# A minibinder on a START domain from Acrobeloides nanus

The starting design is an 87-residue minibinder that lays a strand and a helix against its target, a START domain-containing protein from Acrobeloides nanus. All structures and binding outcomes here are predictions, with no experiment behind them.

Target sequence: MPTWNDNVVFSKVAHTLTENVDIVHYANADVMVVKSRDYVVARMKRIIDGNGYLVARSIELSELPETKGHVRGHIHIGAGRMAPHPTKQDTTVIDYIMCIDLKGLIPKSIVNSAMAKMMQKDYEQTKLHYQKRAN

Starting binder: MIIFAFRIDLPKKGLTQEEIEKEFEKQIDSAADELSEEERELARKFFKKAAKFLAKLGAQLRASGDGNPSPAQFLQAFVANFPEMFN

Structure prediction before any mutation:
């Protein structure tokens, strides 16, 4: 049981596949009327051309079925990019996108759609590059 | 389906959680015309978790003593705290 974060019910690595690929099972706490959700997520990290990338998505594992204690959430994609700022010394730009299905609602962007589109484009390029160089 | 996205510049010295939250509130405000109050509340909860994680990231990099943190150092600290951010 996690002890450092009030919003975490539990978090554990279910499988370590490589030093850069694992599967994690975690749950968050209830948020107002939204019941806590658990997630089974495959994660991959990589350095590509000096930039850091993190990609994560929900998977199904038969040994970790949905239980009555939590609603099984679904992350379509979570992706992060960490890169040196192009003009500012000693500054890192962090981009992050999370596409998550909480209730099966029609997708909405909560942050400026132009920024989301730009990050989506960068993610698609990163995903293709990452898949080609998979280690 | 809900999409959360952000971009933030993190200087070597890091940013406090309050500084990061202030930046994210500006980003929420820039989208304000398109968000319901419930959607704004959800965005604030997500970005509060993100801000807490990013502030911890900065503290970890400062504690490491590196003068110029590399993308690999940011990535490793990001991944090491990844379950925290999503929980």
């Amino acid at each position: 049981m996690p002890t450092w974060n009030d919003n975490v019910v539990f978090s554990k690595v279910a499988h370590t596949l490589t030093e850069n690929v694992d599967i994690v099972h975690y749950a968050n706490a209830d948020v107002m009327v939204v019941k806590s959700r658990d997630y089974v997520v495959a994660r991959m990290k990589r350095i590509i051309d000096g930039n850091g990338y993190l990609v994560a998505r929900s998977i199904e594992l038969s040994e970790l079925p949905e239980t009555k204690g939590h609603v099984r959430g679904h992350i379509h994609i979570g992706a992060g990019r960490m890169a040196p700022h192009p003009t500012k010394q000693d500054t890192t730009v962090i981009d992050y996108i999370m596409c998550i299905d909480l209730k099966g609602l029609i997708p909405k962007s909560i942050v400026n759609s132009a920024m989301a589109k730009m990050m989506q484009k960068d993610y698609e390029q990163t995903k293709l590059h990452y898949q080609k160089r998979a280690n | 389906m809900i999409i959360f996205a952000f971009r933030i510049d993190l200087p070597k010295k890091g940013l406090t959680q309050e500084e990061i939250e202030k930046e994210f509130e500006k980003q929420i405000d820039s989208a304000a015309d398109e968000l319901s109050e419930e959607e704004r509340e959800l965005a604030r909860k997500f970005f509060k978790k993100a801000a807490k994680f990013l502030a911890k990231l900065g503290a970890q990099l400062r504690a490491s003593g590196d003068g110029n943190p590399s993308p690999a150092q940011f990535l490793q600290a990001f991944v090491a705290n990844f379950p925290e951010m999503f929980n």

The binder's strand runs antiparallel to a target strand. Binder I2, F4, F6, I8, L10 and K12 form backbone hydrogen bonds with target I100, M98, Y96, I94, T92 and D90, respectively. Binder R7 and D9 add salt bridges to target D95 and K88. Alongside, the binder's helix 3 rests F74, L75, F78 and V79 on a largely hydrophobic patch around target L54 and M82.

Every mutation below is in the binder. Each variant is made from the current lead, the best design so far, and compared with it.

## Helix 3 and the paired strand

The first variant models Q76N, which appears to impair binding severely. Binder Q76, in helix 3, has no steady target contact, yet shortening it by one methylene leaves no reliable pose for the complex. The contacts do not explain this, and the starting design remains the lead.

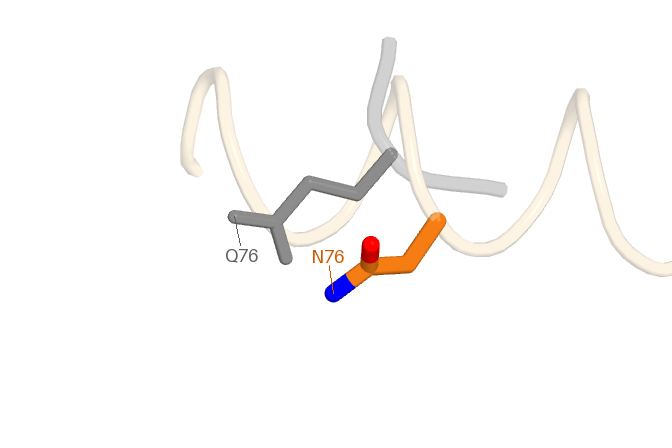
Q76N laid onto the earlier pose, with the old side chain gray and the new one orange; target residues, blue in these close-ups, are too distant to be drawn. Only one of the repeated predictions is pictured each time, with dashes for its possible hydrogen bonds; the text follows the consensus of the predictions, so the two can differ.

For F4E, predicted binding is far lower. Binder F4 pairs its backbone with target M98 and leans its ring on target I100, whereas the glutamate variant cannot be placed with confidence. A charge is probably costly in such nonpolar surroundings, and the mutation is dropped.

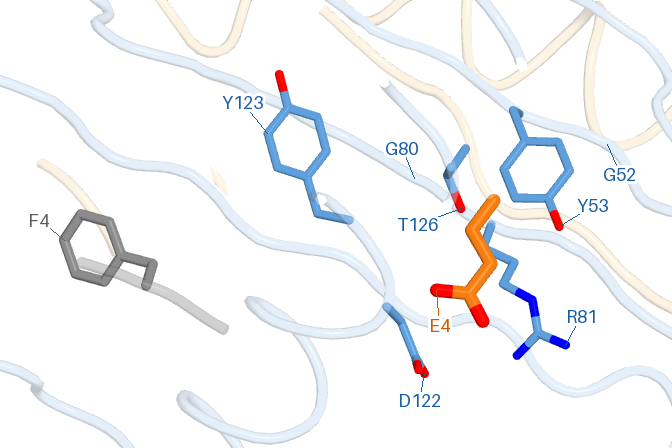
F4E laid onto the earlier pose, with target G52, Y53, R81, D122 and Y123 among the residues drawn.

Judged against the current lead, the F74Y variant's predicted hold is firmer. In helix 3, tyrosine keeps the phenylalanine's contacts with target M82 and T92 and also reaches I94. Elsewhere, binder L57 and Q60 meet target W4 and binder N68 meets target D90, while a few contacts lapse, including binder F4 with target I100. The slightly longer aromatic may fill this site better. F74Y is carried forward.

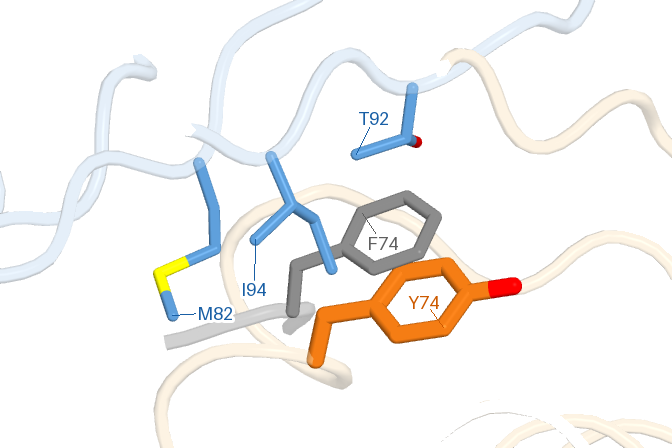
F74Y with target M82, T92 and I94.

With F78L, affinity will probably stay put. Binder F78, one helical turn along, spans target L54, M82 and Y96, while leucine retains only M82. New contacts elsewhere, including a salt bridge from binder E84 to target R43, may offset the loss. The lead keeps F78.

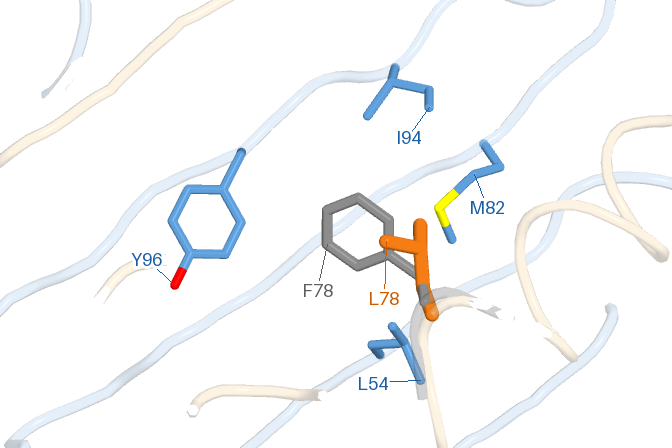
F78L with target L54, M82, I94 and Y96.

In the model, F4M leaves the binder about as sticky as before. Methionine preserves the strand's backbone bond to target M98, although binder L57 and Q60 slip away from target W4. Together with F4E, this suggests that position 4 needs nonpolar character more than a ring. The lead is unchanged.

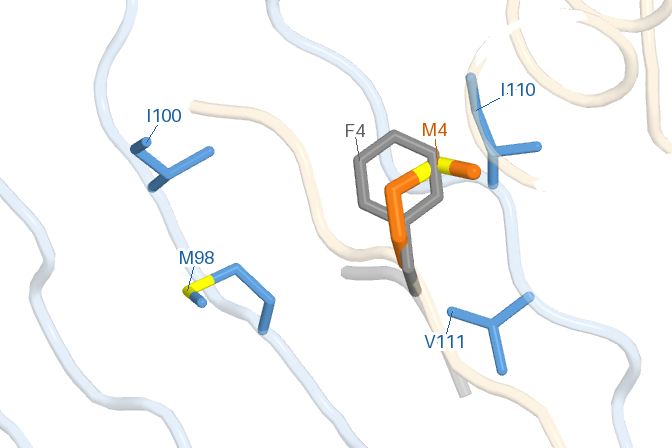
F4M with target M98, I100, I110 and V111.

## The loops and the face of helix 3

Taken on its own, S36E appears to disfavor binding strongly. Binder S36 lies in the loop between helices 1 and 2 and has no lasting target contact, but glutamate there yields no dependable pose. The cause may lie in the loop's own shape, and serine stays.

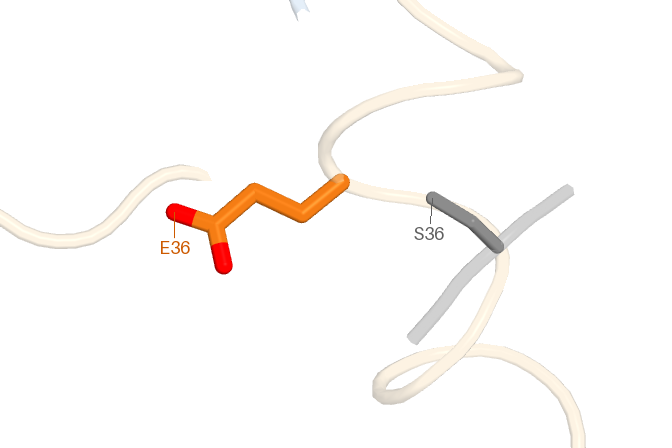
S36E laid onto the earlier pose, with no target residue near enough to draw.

Modeling P11R suggests that it greatly impairs binding. Binder P11 follows the paired strand and only grazes target D90 and T91. Arginine might seem a good partner for that aspartate, but the complex no longer settles into a credible arrangement. Proline's rigidity may help hold its neighbors L10 and K12 in register, and it is retained.

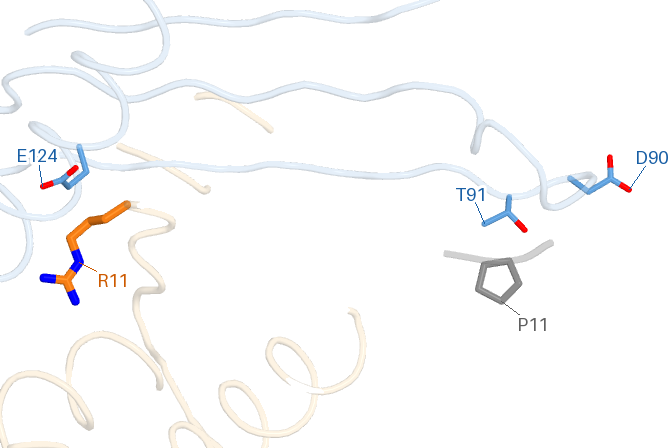
P11R laid onto the earlier pose, with target D90, T91 and E124.

For Y74A, computed binding is lower. Alanine still touches target M82 but gives up T92 and I94, and binder N68 loses a hydrogen bond to target D90. Tyrosine, phenylalanine and alanine together suggest that this helix 3 position rewards a side chain long enough to reach the target strand. Y74 stays.

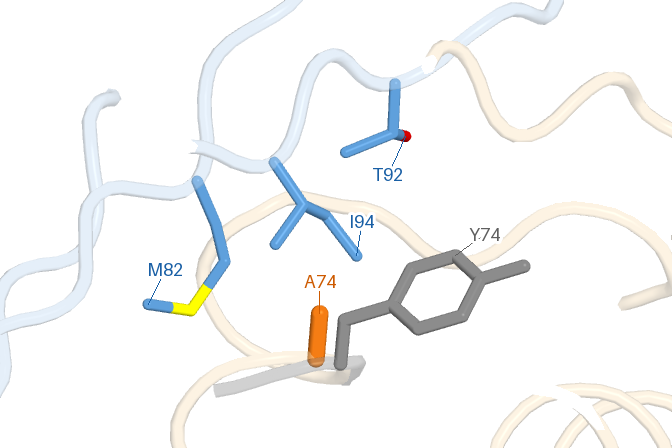
Y74A with target M82, T92 and I94.

The F82H variant is predicted to hold the target more firmly than the current lead does. Binder F82, late in helix 3, rests against target L54, A56, G78 and Y96 and makes a backbone hydrogen bond to target R43. Histidine gives up that packing but still hydrogen-bonds to R43. A smaller, polar ring may suit this border between hydrophobic and charged surface, although the contacts alone do not account for the gain. F82H joins the lead.

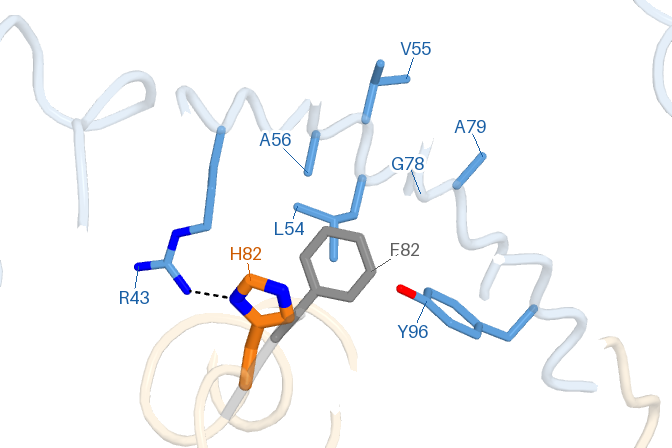
F82H with target R43, L54, A56, G78 and Y96 among the residues drawn.

With M85L, affinity is expected to hold steady. At the end of helix 3, methionine lies against target Y96, whereas the shorter, branched leucine merely brushes target Y26. That contact with Y96 seems dispensable, and the lead stays as it is.

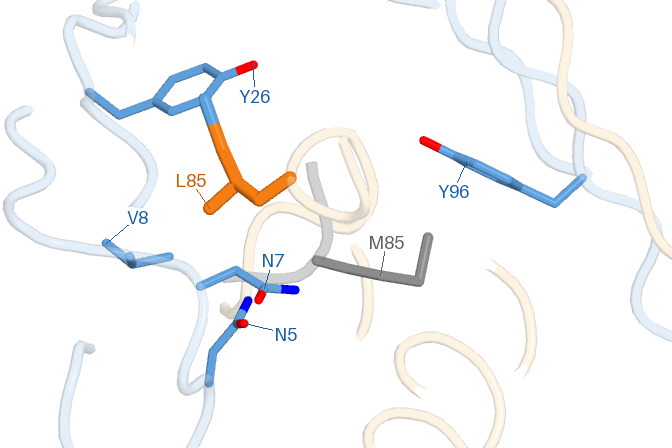
M85L with target N5, N7, V8, Y26 and Y96.

## The strand, helix 2 and the loop before it

Together, F6S and F53Y make the binder less sticky in the model. In the strand, serine keeps the backbone bond to target Y96 but loses the ring's packing against it. In helix 2, tyrosine touches target W4 just as phenylalanine does. The pose shifts, and binder I3 and A5 both leave target I97. Losing the F6 ring is a plausible cause, but the two effects cannot be separated. Neither mutation is kept.

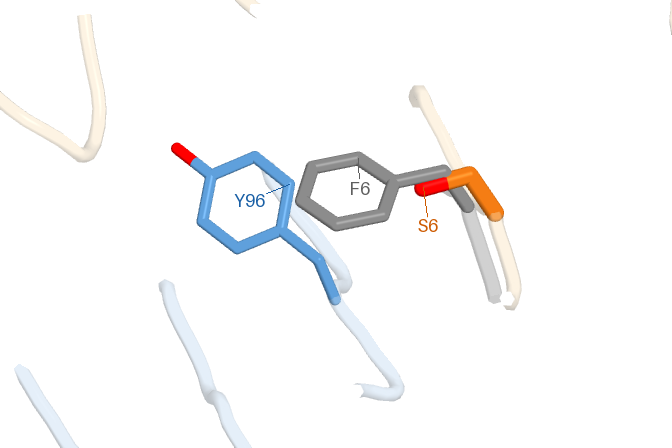
F6S beside target Y96, with the old binder laid onto the new pose.

By itself, S36I appears to disfavor binding heavily. In the current lead, binder S36 just skims target K108, and with isoleucine no trustworthy pose emerges. Since a charged and a hydrophobic replacement both fare badly, the loop may depend on serine's small size or its hydroxyl. S36 stays.

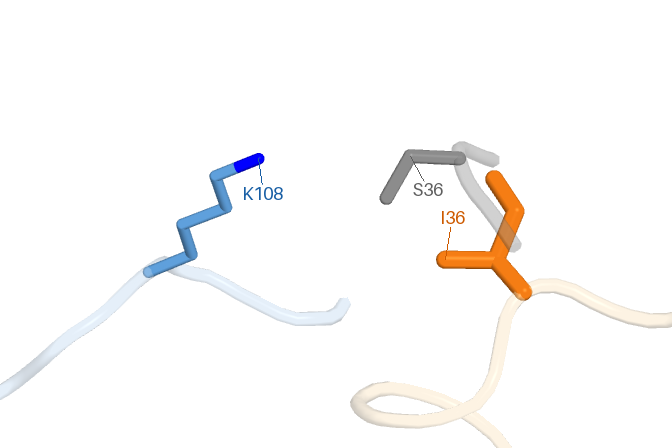
S36I laid onto the earlier pose, with target K108.

F53M, when modeled, appears to leave binding unaffected. Methionine takes over the contact with target W4, and binder N87 gains a hydrogen bond to target Y26. A flexible hydrophobic side chain seems to serve as well as a ring here. The lead keeps F53.

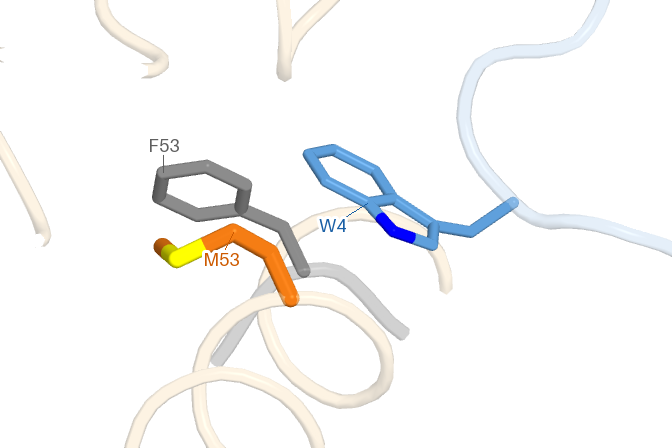
F53M with target W4.

## Helix 3 and the surface around target V111

For Q76N combined with P83G, predicted binding is higher. In the current lead, binder Q76 hydrogen-bonds to target K45, and asparagine preserves that bond. Near the end of helix 3, glycine loosens the proline's contact with target S11 and Y26. Elsewhere, binder F4, D9 and L42 gain contacts with target Y96, H85 and V34, respectively.

Glycine may let the helix end relax, but neither mutation is tested alone on this lead, so the credit belongs to the pair. Both are carried forward. The contrast with Q76N in the starting design shows how much a result can depend on the surrounding sequence.

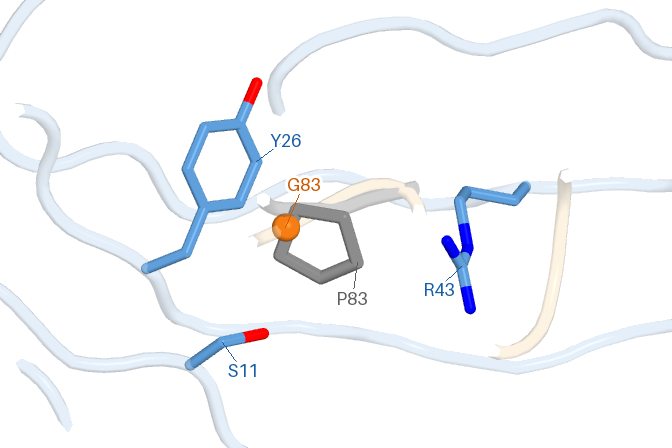
P83G with target S11, Y26 and R43.

Against the current lead, the I3Y variant's modeled hold is looser. Tyrosine keeps this strand position's contacts with target I97 and C99 and adds V111. However, binder F4 leaves target Y96, and binder F46 and K49 leave target V31. The bulkier ring may nudge the binder out of its seat, so I3 stays.

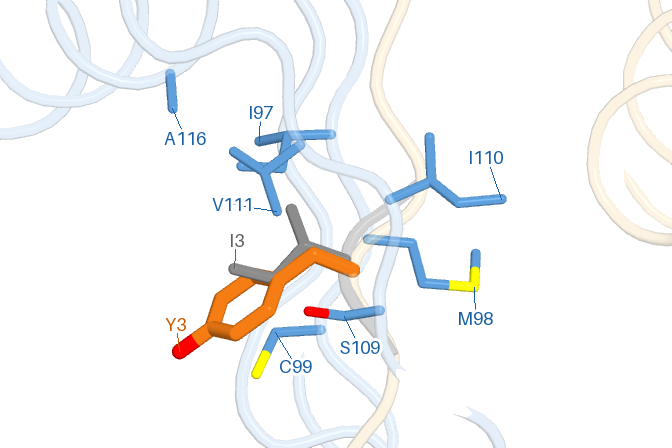
I3Y with target I97, C99 and V111 among the residues drawn.

With F47Y, affinity will probably be unchanged. Binder F47, in helix 2, makes no persistent target contact, and tyrosine only glances off target M115. The added hydroxyl seems to find little to do, and it is not adopted.

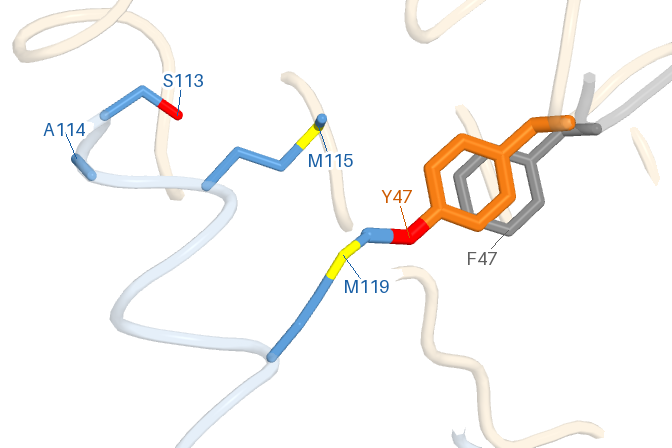
F47Y with target S113, A114, M115 and M119.

The pair Q27I and E39T leaves the binder no more or less sticky in the prediction. In helix 1, position 27 trades a faint touch on target A114 for packing against M118. In helix 2, position 39 goes from grazing target S109 and I110 to grazing I110 alone. Binder A31 and L35 also meet target M118 and A114, but the added hydrophobic contact brings no clear benefit. Neither mutation is kept.

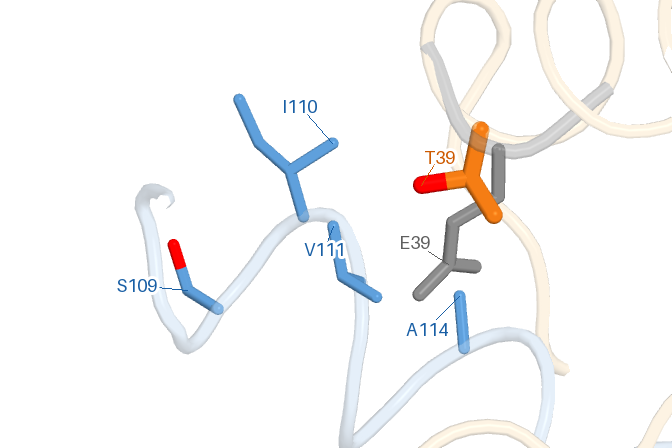
E39T with target S109, I110, V111 and A114.

## The assembled interface

The best design overall carries F74Y, Q76N, F82H and P83G, all in helix 3. Its modeled interface is confident, and it is predicted to bind far better than the start. In this model, binder H82 hydrogen-bonds to target Y96 instead of R43, so its exact partner is uncertain.

Final binder: MIIFAFRIDLPKKGLTQEEIEKEFEKQIDSAADELSEEERELARKFFKKAAKFLAKLGAQLRASGDGNPSPAQYLNAFVANHGEMFN

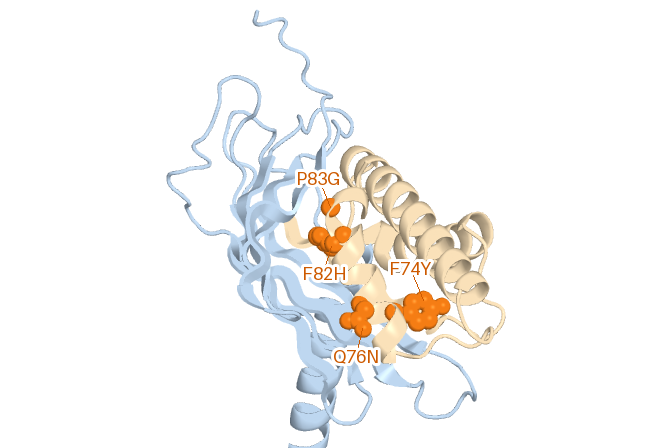
The whole final complex, with the target pale blue, the binder pale orange and side chains that differ from the start as orange spheres.

## What the target wants

The predictions favor a binder strand paired along target D90 to I100, with salt bridges to target D95 and K88. On the binder, they favor isoleucine over tyrosine at position 3, a nonpolar side chain at 4 and, less certainly, a ring at 6.

They also favor a hydrophobic helix face over target L54 and M82, formed by binder positions 75, 78 and 79, with tyrosine at 74 reaching target T92 and I94. Around that face, they prefer histidine at binder position 82, and asparagine at 76, bonded to target K45, in combination with glycine at 83.

Binder positions 47, 53, 78 and 85 tolerate the conservative swaps tried. The predictions argue against glutamate at 4, trimming 74 to alanine, and replacing P11 or S36, two loop residues that seem to matter despite hardly touching the target.